Target, bacterial ribosomal protein S18-alanine N-acetyltransferase: MRGQSVMPYALRPMGPHDIDQVAAMEREAFPTLWPPTSYRRELKNRVAEYLVCVHEGEFVTVTPPRRTRLLRLFSRRNKPTAPLQVPLLVGFVGLWYQAGDAHIVSIAVREEYRRRGLGELLLIGAVEMATRRGQQVVTLEVRASNDAAQALYAKYGFSQTGLRPRYYADNHEDAVIMTSDQLGSAEYDALFAGLRKAFEERHGEATREYL

Starting binder, a nanobody: EVQLVESGGGLVQPGGSLRLSCAASGFSFNKYYSIHWVRRAPGKGEELVARILPIVGTTYYADSVKGRFTISADISKNTAYLQMNSLRVEDTAVYYCARAEIDPSDIDSPPEFDHWGQGTLVTVSS

Folding the sequences together gives this model.
Amino acid sequence: MRGQSVMPYALRPMGPHDIDQVAAMEREAFPTLWPPTSYRRELKNRVAEYLVCVHEGEFVTVTPPRRTRLLRLFSRRNKPTAPLQVPLLVGFVGLWYQAGDAHIVSIAVREEYRRRGLGELLLIGAVEMATRRGQQVVTLEVRASNDAAQALYAKYGFSQTGLRPRYYADNHEDAVIMTSDQLGSAEYDALFAGLRKAFEERHGEATREYL
Amino acid sequence: EVQLVESGGGLVQPGGSLRLSCAASGFSFNKYYSIHWVRRAPGKGEELVARILPIVGTTYYADSVKGRFTISADISKNTAYLQMNSLRVEDTAVYYCARAEIDPSDIDSPPEFDHWGQGTLVTVSS
């Protein structure tokens, strides 16, 4: 009788209306990153795919795009466009595809939404997306000090495959390179299926949509 | 009951070596826990020295000890070790073993230490 648990979260592809919230989450998660990522350019990047985690039933009000300078010259009495409500985003993950590998280039969860399984949900989404694209493995860099992320990746069949000394510019911290087992292998598919089932039993079901 | 018992401290000359042990009971290194060595020198705050995540095998070191200290774990003995080589006077401190429980469904949660050992004194002096 526990199969009725449903998370109030879903994954879907990132769209243009998500850019402001994703950029804000990037600033929160990676405050020393410079220059900031251009998500407008990332959405046009043919080798990139991004997922966002939405909080179903929660919305934020966004300001309509600013008028151009030409539109401002025509009238100061232009009525503002109505506020637009969009779903609250609580996390995101980005992949770049190169040479048969899917690289997680960013993954973040809003600070106030941690401890809810959303990091694991985003990783599940990234692996599913990479598998749909026929990638061989998923790989990433992670701070040597980030216990939580390393434990999560190891749980999902990633192992250390390298080290980049002094990789992070802010504090010259090493990056651990972690790489999944072969996507689509019988062994990995069984592990991943079991982990997804365990996730759903612990946290509830979450809808995931891909392009 | 969770317990962490440090041993191996003592007096050593500069340039010498010591090996600290942290014997754990009441939990398993074969679960998602990280083990940290933290030191406190007189008149100074706590400094994270080294960390191991035994189930994954990954390690982290403070810049002040990198290349001189090695953290390791023996899962079968439920014991973590800190090999300290090329010891300096500024390494003099009480060394504590600390545990943090890791939730492998998060990506950004900092470790929160929930259990500490009693400490073992390391004195580096000629």

The site centred on target residues Ala144 to Lys155, a loop and helix contacted by all three of the binder's CDR loops. CDR3 also reached target Arg114, Gly119, Glu120 and Arg202. Numbering is sequential along each chain and follows no antibody scheme. All structures and outcomes were model predictions, and experiments might show otherwise.

Round 1 changed binder valine 56 to glutamine, aspartate 103 to tyrosine and proline 111 to lysine. The old residues had respectively touched target Ala154, paired with Arg202 and grazed Asp147. Under these replacements, the predicted interface became far weaker than the starting one. No reliable pose emerged, leaving the cause unresolved.

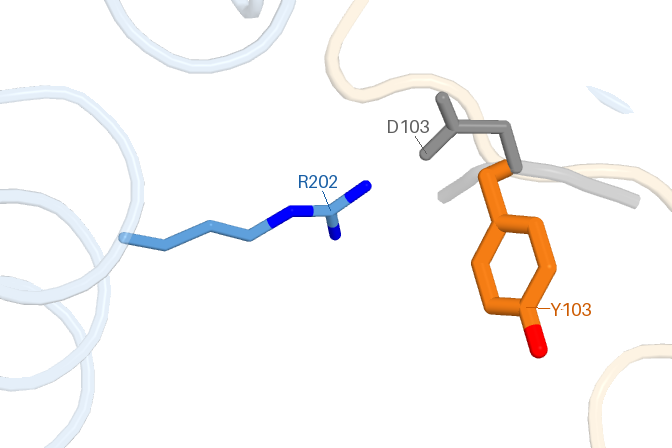
Aspartate 103 to tyrosine, overlaid on the earlier pose near target Arg202, with the old side chain gray, the new orange and the target blue. Throughout, dashed lines are the polar contacts of just the one model drawn; the discussion ignores those that don't recur across predictions.

Round 2 changed aspartate 108 to tyrosine and serine 109 to aspartate in CDR3. Asp108 had formed a salt bridge with target Arg114, while Ser109 had brushed target Arg115 and Ala148. Carrying both replacements, the binder improved in predicted binding and became the working design. Tyr108 made only light contact, but Asp109 paired with target Arg115, against which binder Asp106 now settled. Engaging this arginine may have outweighed the lost bridge.

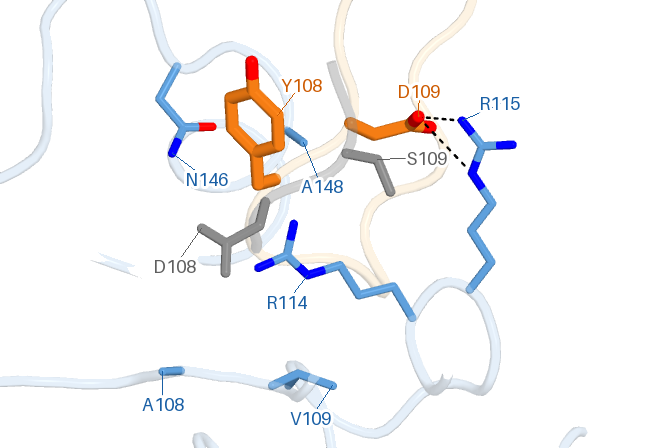
Aspartate 108 to tyrosine and serine 109 to aspartate, near target Arg114 and Arg115.

Round 3 changed serine 34 to phenylalanine, valine 56 to tyrosine and isoleucine 107 to valine, one in each CDR. The serine had hydrogen-bonded to target Asp147, the valine had touched Ala154, and the isoleucine had rested on target Gly119 and strand residues 107 to 109. The computed binding call was much weaker than for the working design. No dependable pose was found, possibly because the aromatic rings crowded the helix.

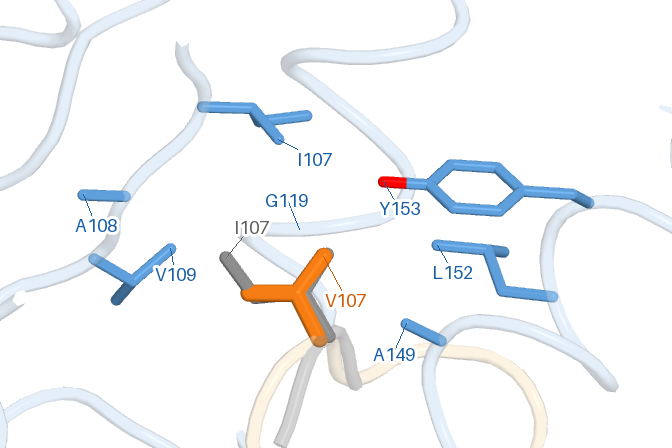
Binder isoleucine 107 to valine, near target Ile107, Val109 and Gly119.

Round 4 changed isoleucine 102 to phenylalanine, serine 105 to glycine and aspartate 106 to lysine. On the target, the isoleucine had covered Asp147, Ala148 and Ala151, the serine had hydrogen-bonded to Glu120 and Arg202, and the aspartate had held Arg115. With these introduced, the predicted verdict was severe impairment. The binder could not be placed reliably; repulsion between the lysine and target Arg115 was one possible cause.

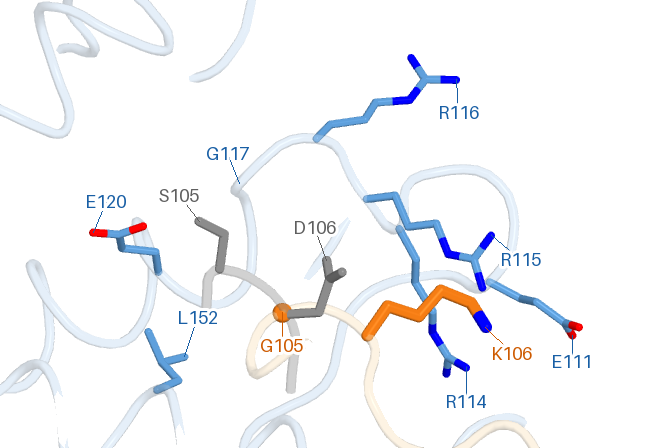
Serine 105 to glycine and aspartate 106 to lysine, overlaid on the earlier pose near target Arg115 and Glu120.

Round 5 changed tyrosine 32 to tryptophan, isoleucine 102 to tyrosine and aspartate 103 to asparagine. The first two had lain against the target helix around Ala151, and the third had paired with Arg202. The binder was now expected to bind far less readily, and its pose was uncertain. Added bulk against the helix or the lost charge could have been responsible.

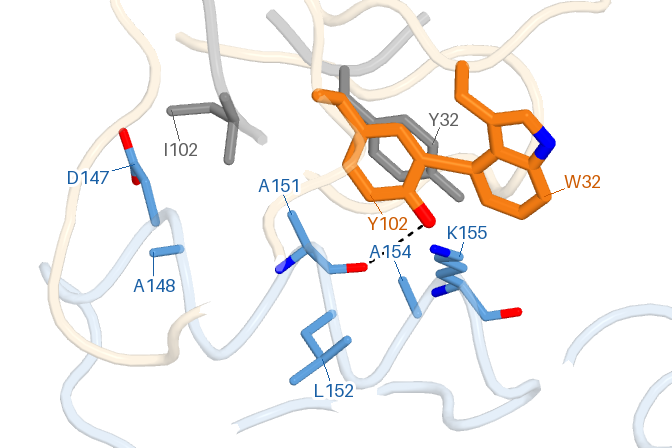
Isoleucine 102 to tyrosine and tyrosine 32 to tryptophan, near target Asp147, Ala151 and Lys155.

Round 6 changed valine 56 to isoleucine, beside target Ala154, and serine 105 to histidine, where the serine had bonded to target Glu120 and Arg202. The prediction placed the pair far below the working design. Ile56 added contact with target Gln150, and His105 hydrogen-bonded to target Glu120 and Lys155. Binder Ile102 and Ile107 each lost some packing, but the contacts did not readily explain so large a drop.

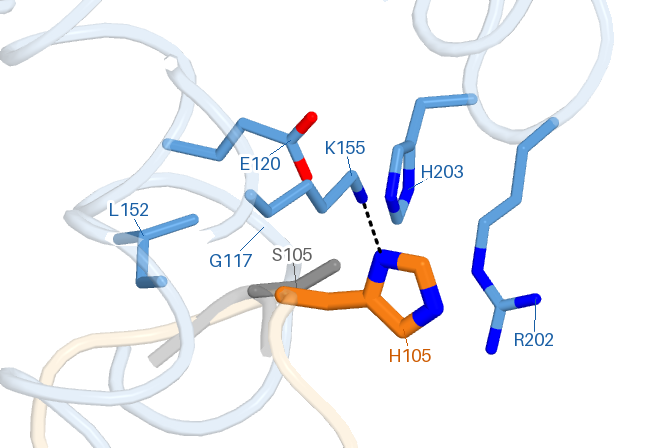
Serine 105 to histidine, near target Glu120, Lys155 and Arg202.

Round 7 changed isoleucine 55 to glycine, threonine 58 to serine and proline 110 to glutamate. Only Thr58, in CDR2, had made steady contact, with target Gln150, Gln160 and Val176. Under these replacements, the modelled interface became weaker. Ser58 kept the hydrogen bond to target Gln150 but lost the packing, and binder Tyr32, Leu53 and Val56 lost helix contacts. The missing methyl group or a more flexible CDR2 may have contributed.

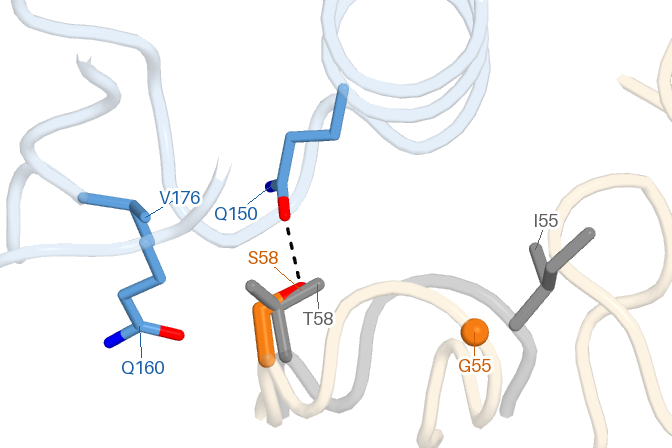
Threonine 58 to serine and isoleucine 55 to glycine, with target Gln150, Gln160 and Val176.

Round 8 changed tyrosine 32 to lysine, leucine 53 to isoleucine and aspartate 106 to glutamate. On the target, the tyrosine had touched Ala151 and Lys155, the leucine Asp147, Gln150 and Ala151, and the aspartate Arg115. Carrying these, the binder was greatly impaired in predicted binding. Glu106 still engaged the target's arginine loop, but Lys32 made no lasting contact and Ile53 retained only target Asp147. Poorer coverage of the helix was a likely cause.

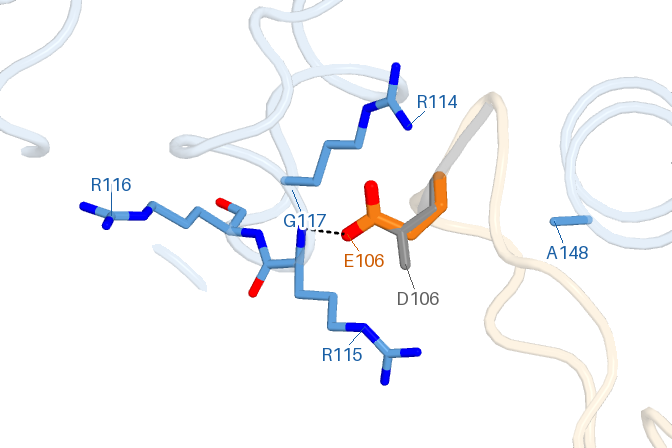
Aspartate 106 to glutamate, near target Arg114, Arg115 and Arg116.

Round 9 changed serine 34 to proline and aspartate 106 to serine. The old residues had hydrogen-bonded to target Asp147 and the Arg115 backbone, respectively. The computed call was a sharp weakening. No trustworthy pose resulted; proline, which lacks a backbone hydrogen donor, may have distorted the base of CDR1.

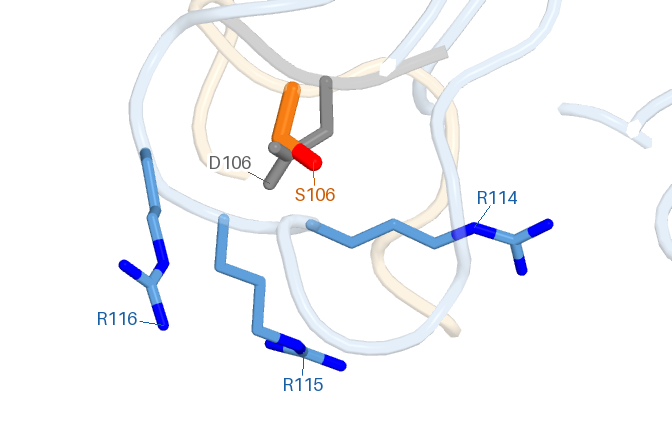
Aspartate 106 to serine, near target Arg114, Arg115 and Arg116.

Round 10 changed serine 105 to histidine, isoleucine 107 to methionine and proline 110 to glutamate. The serine had bonded to target Glu120 and Arg202, the isoleucine had lain against the target strand and Gly119, and the proline had lacked a steady partner. With these introduced, the predicted verdict was improvement, and all three were carried forward. Met107 reached target Ala149 and Leu152, His105 hydrogen-bonded to target Lys155, and Glu110 grazed target Arg115. Binder Asp106 gained a salt bridge to that arginine, and binder Tyr108 gained hydrogen bonds. Since His105 had also appeared in round 6, its effect may depend on its neighbours, such as the flexible methionine.

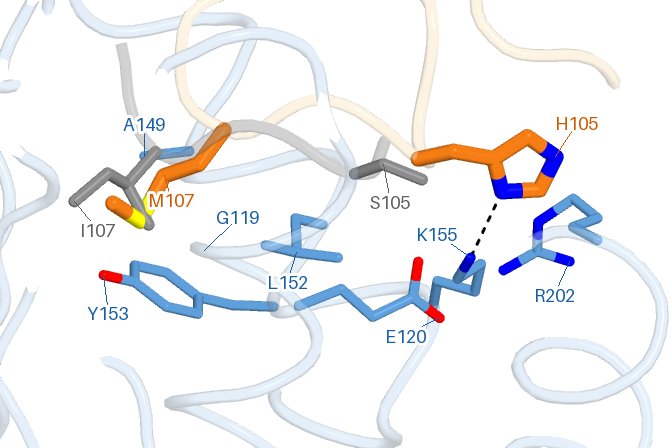
Isoleucine 107 to methionine and serine 105 to histidine, near target Ala149, Leu152, Lys155 and Arg202.

Round 11 changed arginine 51 to lysine, isoleucine 55 to leucine and valine 56 to isoleucine in CDR2. The arginine had bonded to target Ala144, Asp147 and Gln150, the isoleucine had made no steady contact, and the valine had touched Ala154. The binder was now expected to bind more readily and became the working design. Lys51 preserved the salt bridge to target Asp147 and the bond to the Ala144 backbone. Binder Leu53 gained contact with that aspartate, while binder Ser34 lost its bond to it. These small shifts did not clearly explain the gain.

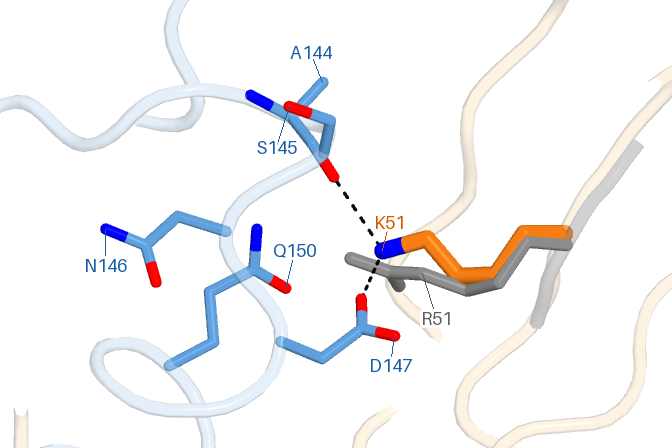
Arginine 51 to lysine, near target Ala144, Asp147 and Gln150.

Round 12 changed lysine 51 to arginine, histidine 105 to threonine and tyrosine 108 to aspartate. On the target, the lysine had held Ala144 and Asp147, the histidine Lys155 and Arg202, and the tyrosine Val109, Arg114 and Arg115. The prediction placed this variant far below the working design. Arg51 kept only target Asp147, Thr105 only target Arg202, and Asp108 only target Arg114, now through a salt bridge. Added charge pairing apparently did not offset the lost hydrogen bonds and packing.

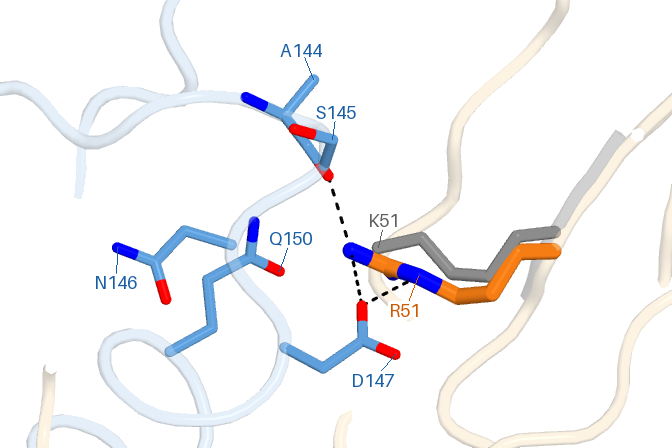
Lysine 51 to arginine, near target Ala144, Asp147 and Gln150.

Round 13 changed threonine 58 to histidine and isoleucine 102 to alanine. The threonine had contacted target Gln150 and Gln160, and the isoleucine Asp147 and Ala151. Under this pair, the predicted interface became far weaker. Without a reliable pose, crowding at position 58 and a cavity at 102 were both plausible reasons.

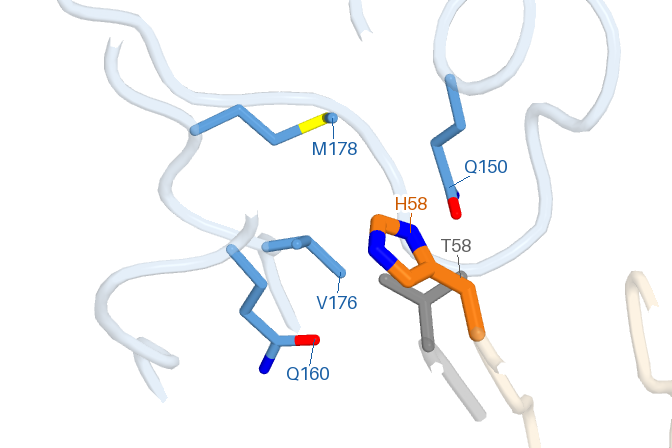
Threonine 58 to histidine, near target Gln150, Gln160 and Val176.

Round 14 changed lysine 51 to arginine, histidine 105 to serine and methionine 107 to isoleucine. The lysine had paired with target Asp147, the histidine had bonded to Lys155, and the methionine had reached Gly119, Ala149 and Leu152. Carrying these reversions, the binder was heavily impaired in computed binding. Arg51 matched the lysine's contacts, but Ser105 lost target Lys155, and binder Ile107 gave up those three partners while gaining target Ala108 and Asn146. This suggested that the loss arose in CDR3.

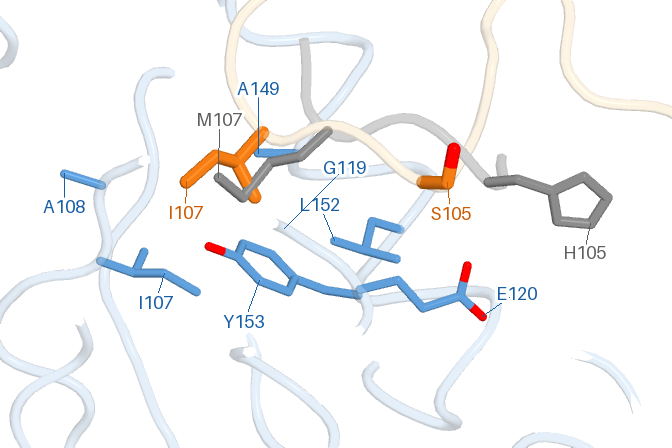
Methionine 107 to isoleucine and histidine 105 to serine, near target Gly119, Glu120, Ala149 and Leu152.

Round 15 changed histidine 105 to threonine, methionine 107 to isoleucine and tyrosine 108 to aspartate. Their target partners had included Lys155, Leu152 and Val109, respectively. With these introduced, the predicted verdict was a large impairment. The isoleucine reached target Ala149 and Leu152 this time, but the neighbouring replacements lost Lys155 and Val109, and binder Asp106 lost its salt bridge. Reaching that hydrophobic patch was apparently not enough.

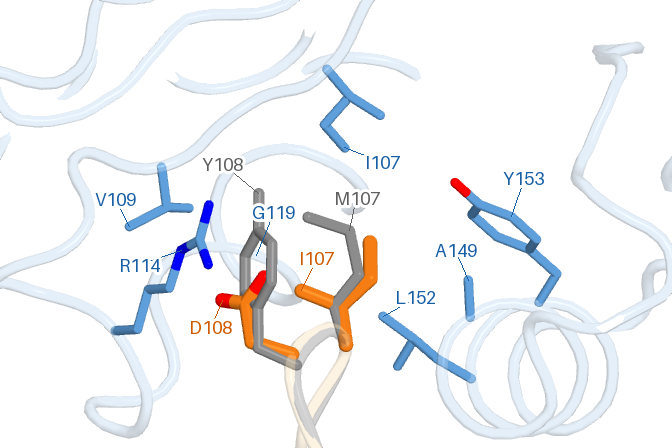
Methionine 107 to isoleucine and tyrosine 108 to aspartate, near target Val109, Arg114 and Leu152.

Round 16 changed histidine 105 to threonine and tyrosine 108 to aspartate, removing residues that had hydrogen-bonded to target Lys155 and the Val109 backbone. The binder was now expected to bind far less readily. Thr105 bonded to target Arg202 and Asp108 paired with target Arg114, seemingly poor substitutes. This pair therefore sufficed for a large predicted loss without the third replacements of rounds 12 and 15, although neither member was tested alone.

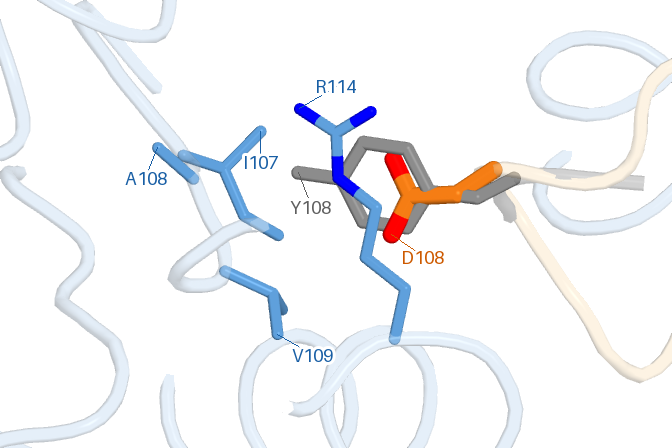
Tyrosine 108 to aspartate, near target Val109 and Arg114.

The best design combined the replacements of rounds 2, 10 and 11. Its interface was modelled with confidence, and its predicted binding was far better than at the start.

Final binder: EVQLVESGGGLVQPGGSLRLSCAASGFSFNKYYSIHWVRRAPGKGEELVAKILPLIGTTYYADSVKGRFTISADISKNTAYLQMNSLRVEDTAVYYCARAEIDPHDMYDEPEFDHWGQGTLVTVSS

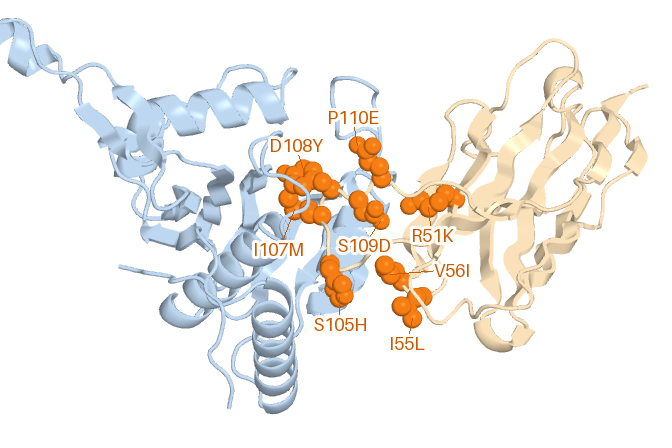
The final complex, with the target pale blue, the binder pale orange and side chains that differ from the start as orange spheres.

The predictions favored a binder that covered the target helix from Asp147 to Lys155 with Tyr32, Pro104 and medium aliphatic side chains at positions 53, 56 and 102. Around these, binder Lys51 and Lys66 supplied positive charges for target Asp147 and Asp174, Thr58 both bonded to and packed against target Gln150, and Tyr60 rested on target Ala144, Ser145 and Glu173. In CDR3, the favored combination was histidine at 105 against target Lys155 and Arg202, methionine at 107 against target Ala149 and Leu152, tyrosine at 108 bonding to the target Val109 backbone, and aspartates at 106 and 109 facing target Arg115.

The predictions disfavored variants that added bulky rings against the helix, shortened binder residues 58 or 102, replaced binder Tyr32, Ser34, Asp103 or Asp106, or exchanged the rings at 105 and 108 for small polar groups. Because every round combined replacements, these preferences applied to combinations more firmly than to any single residue.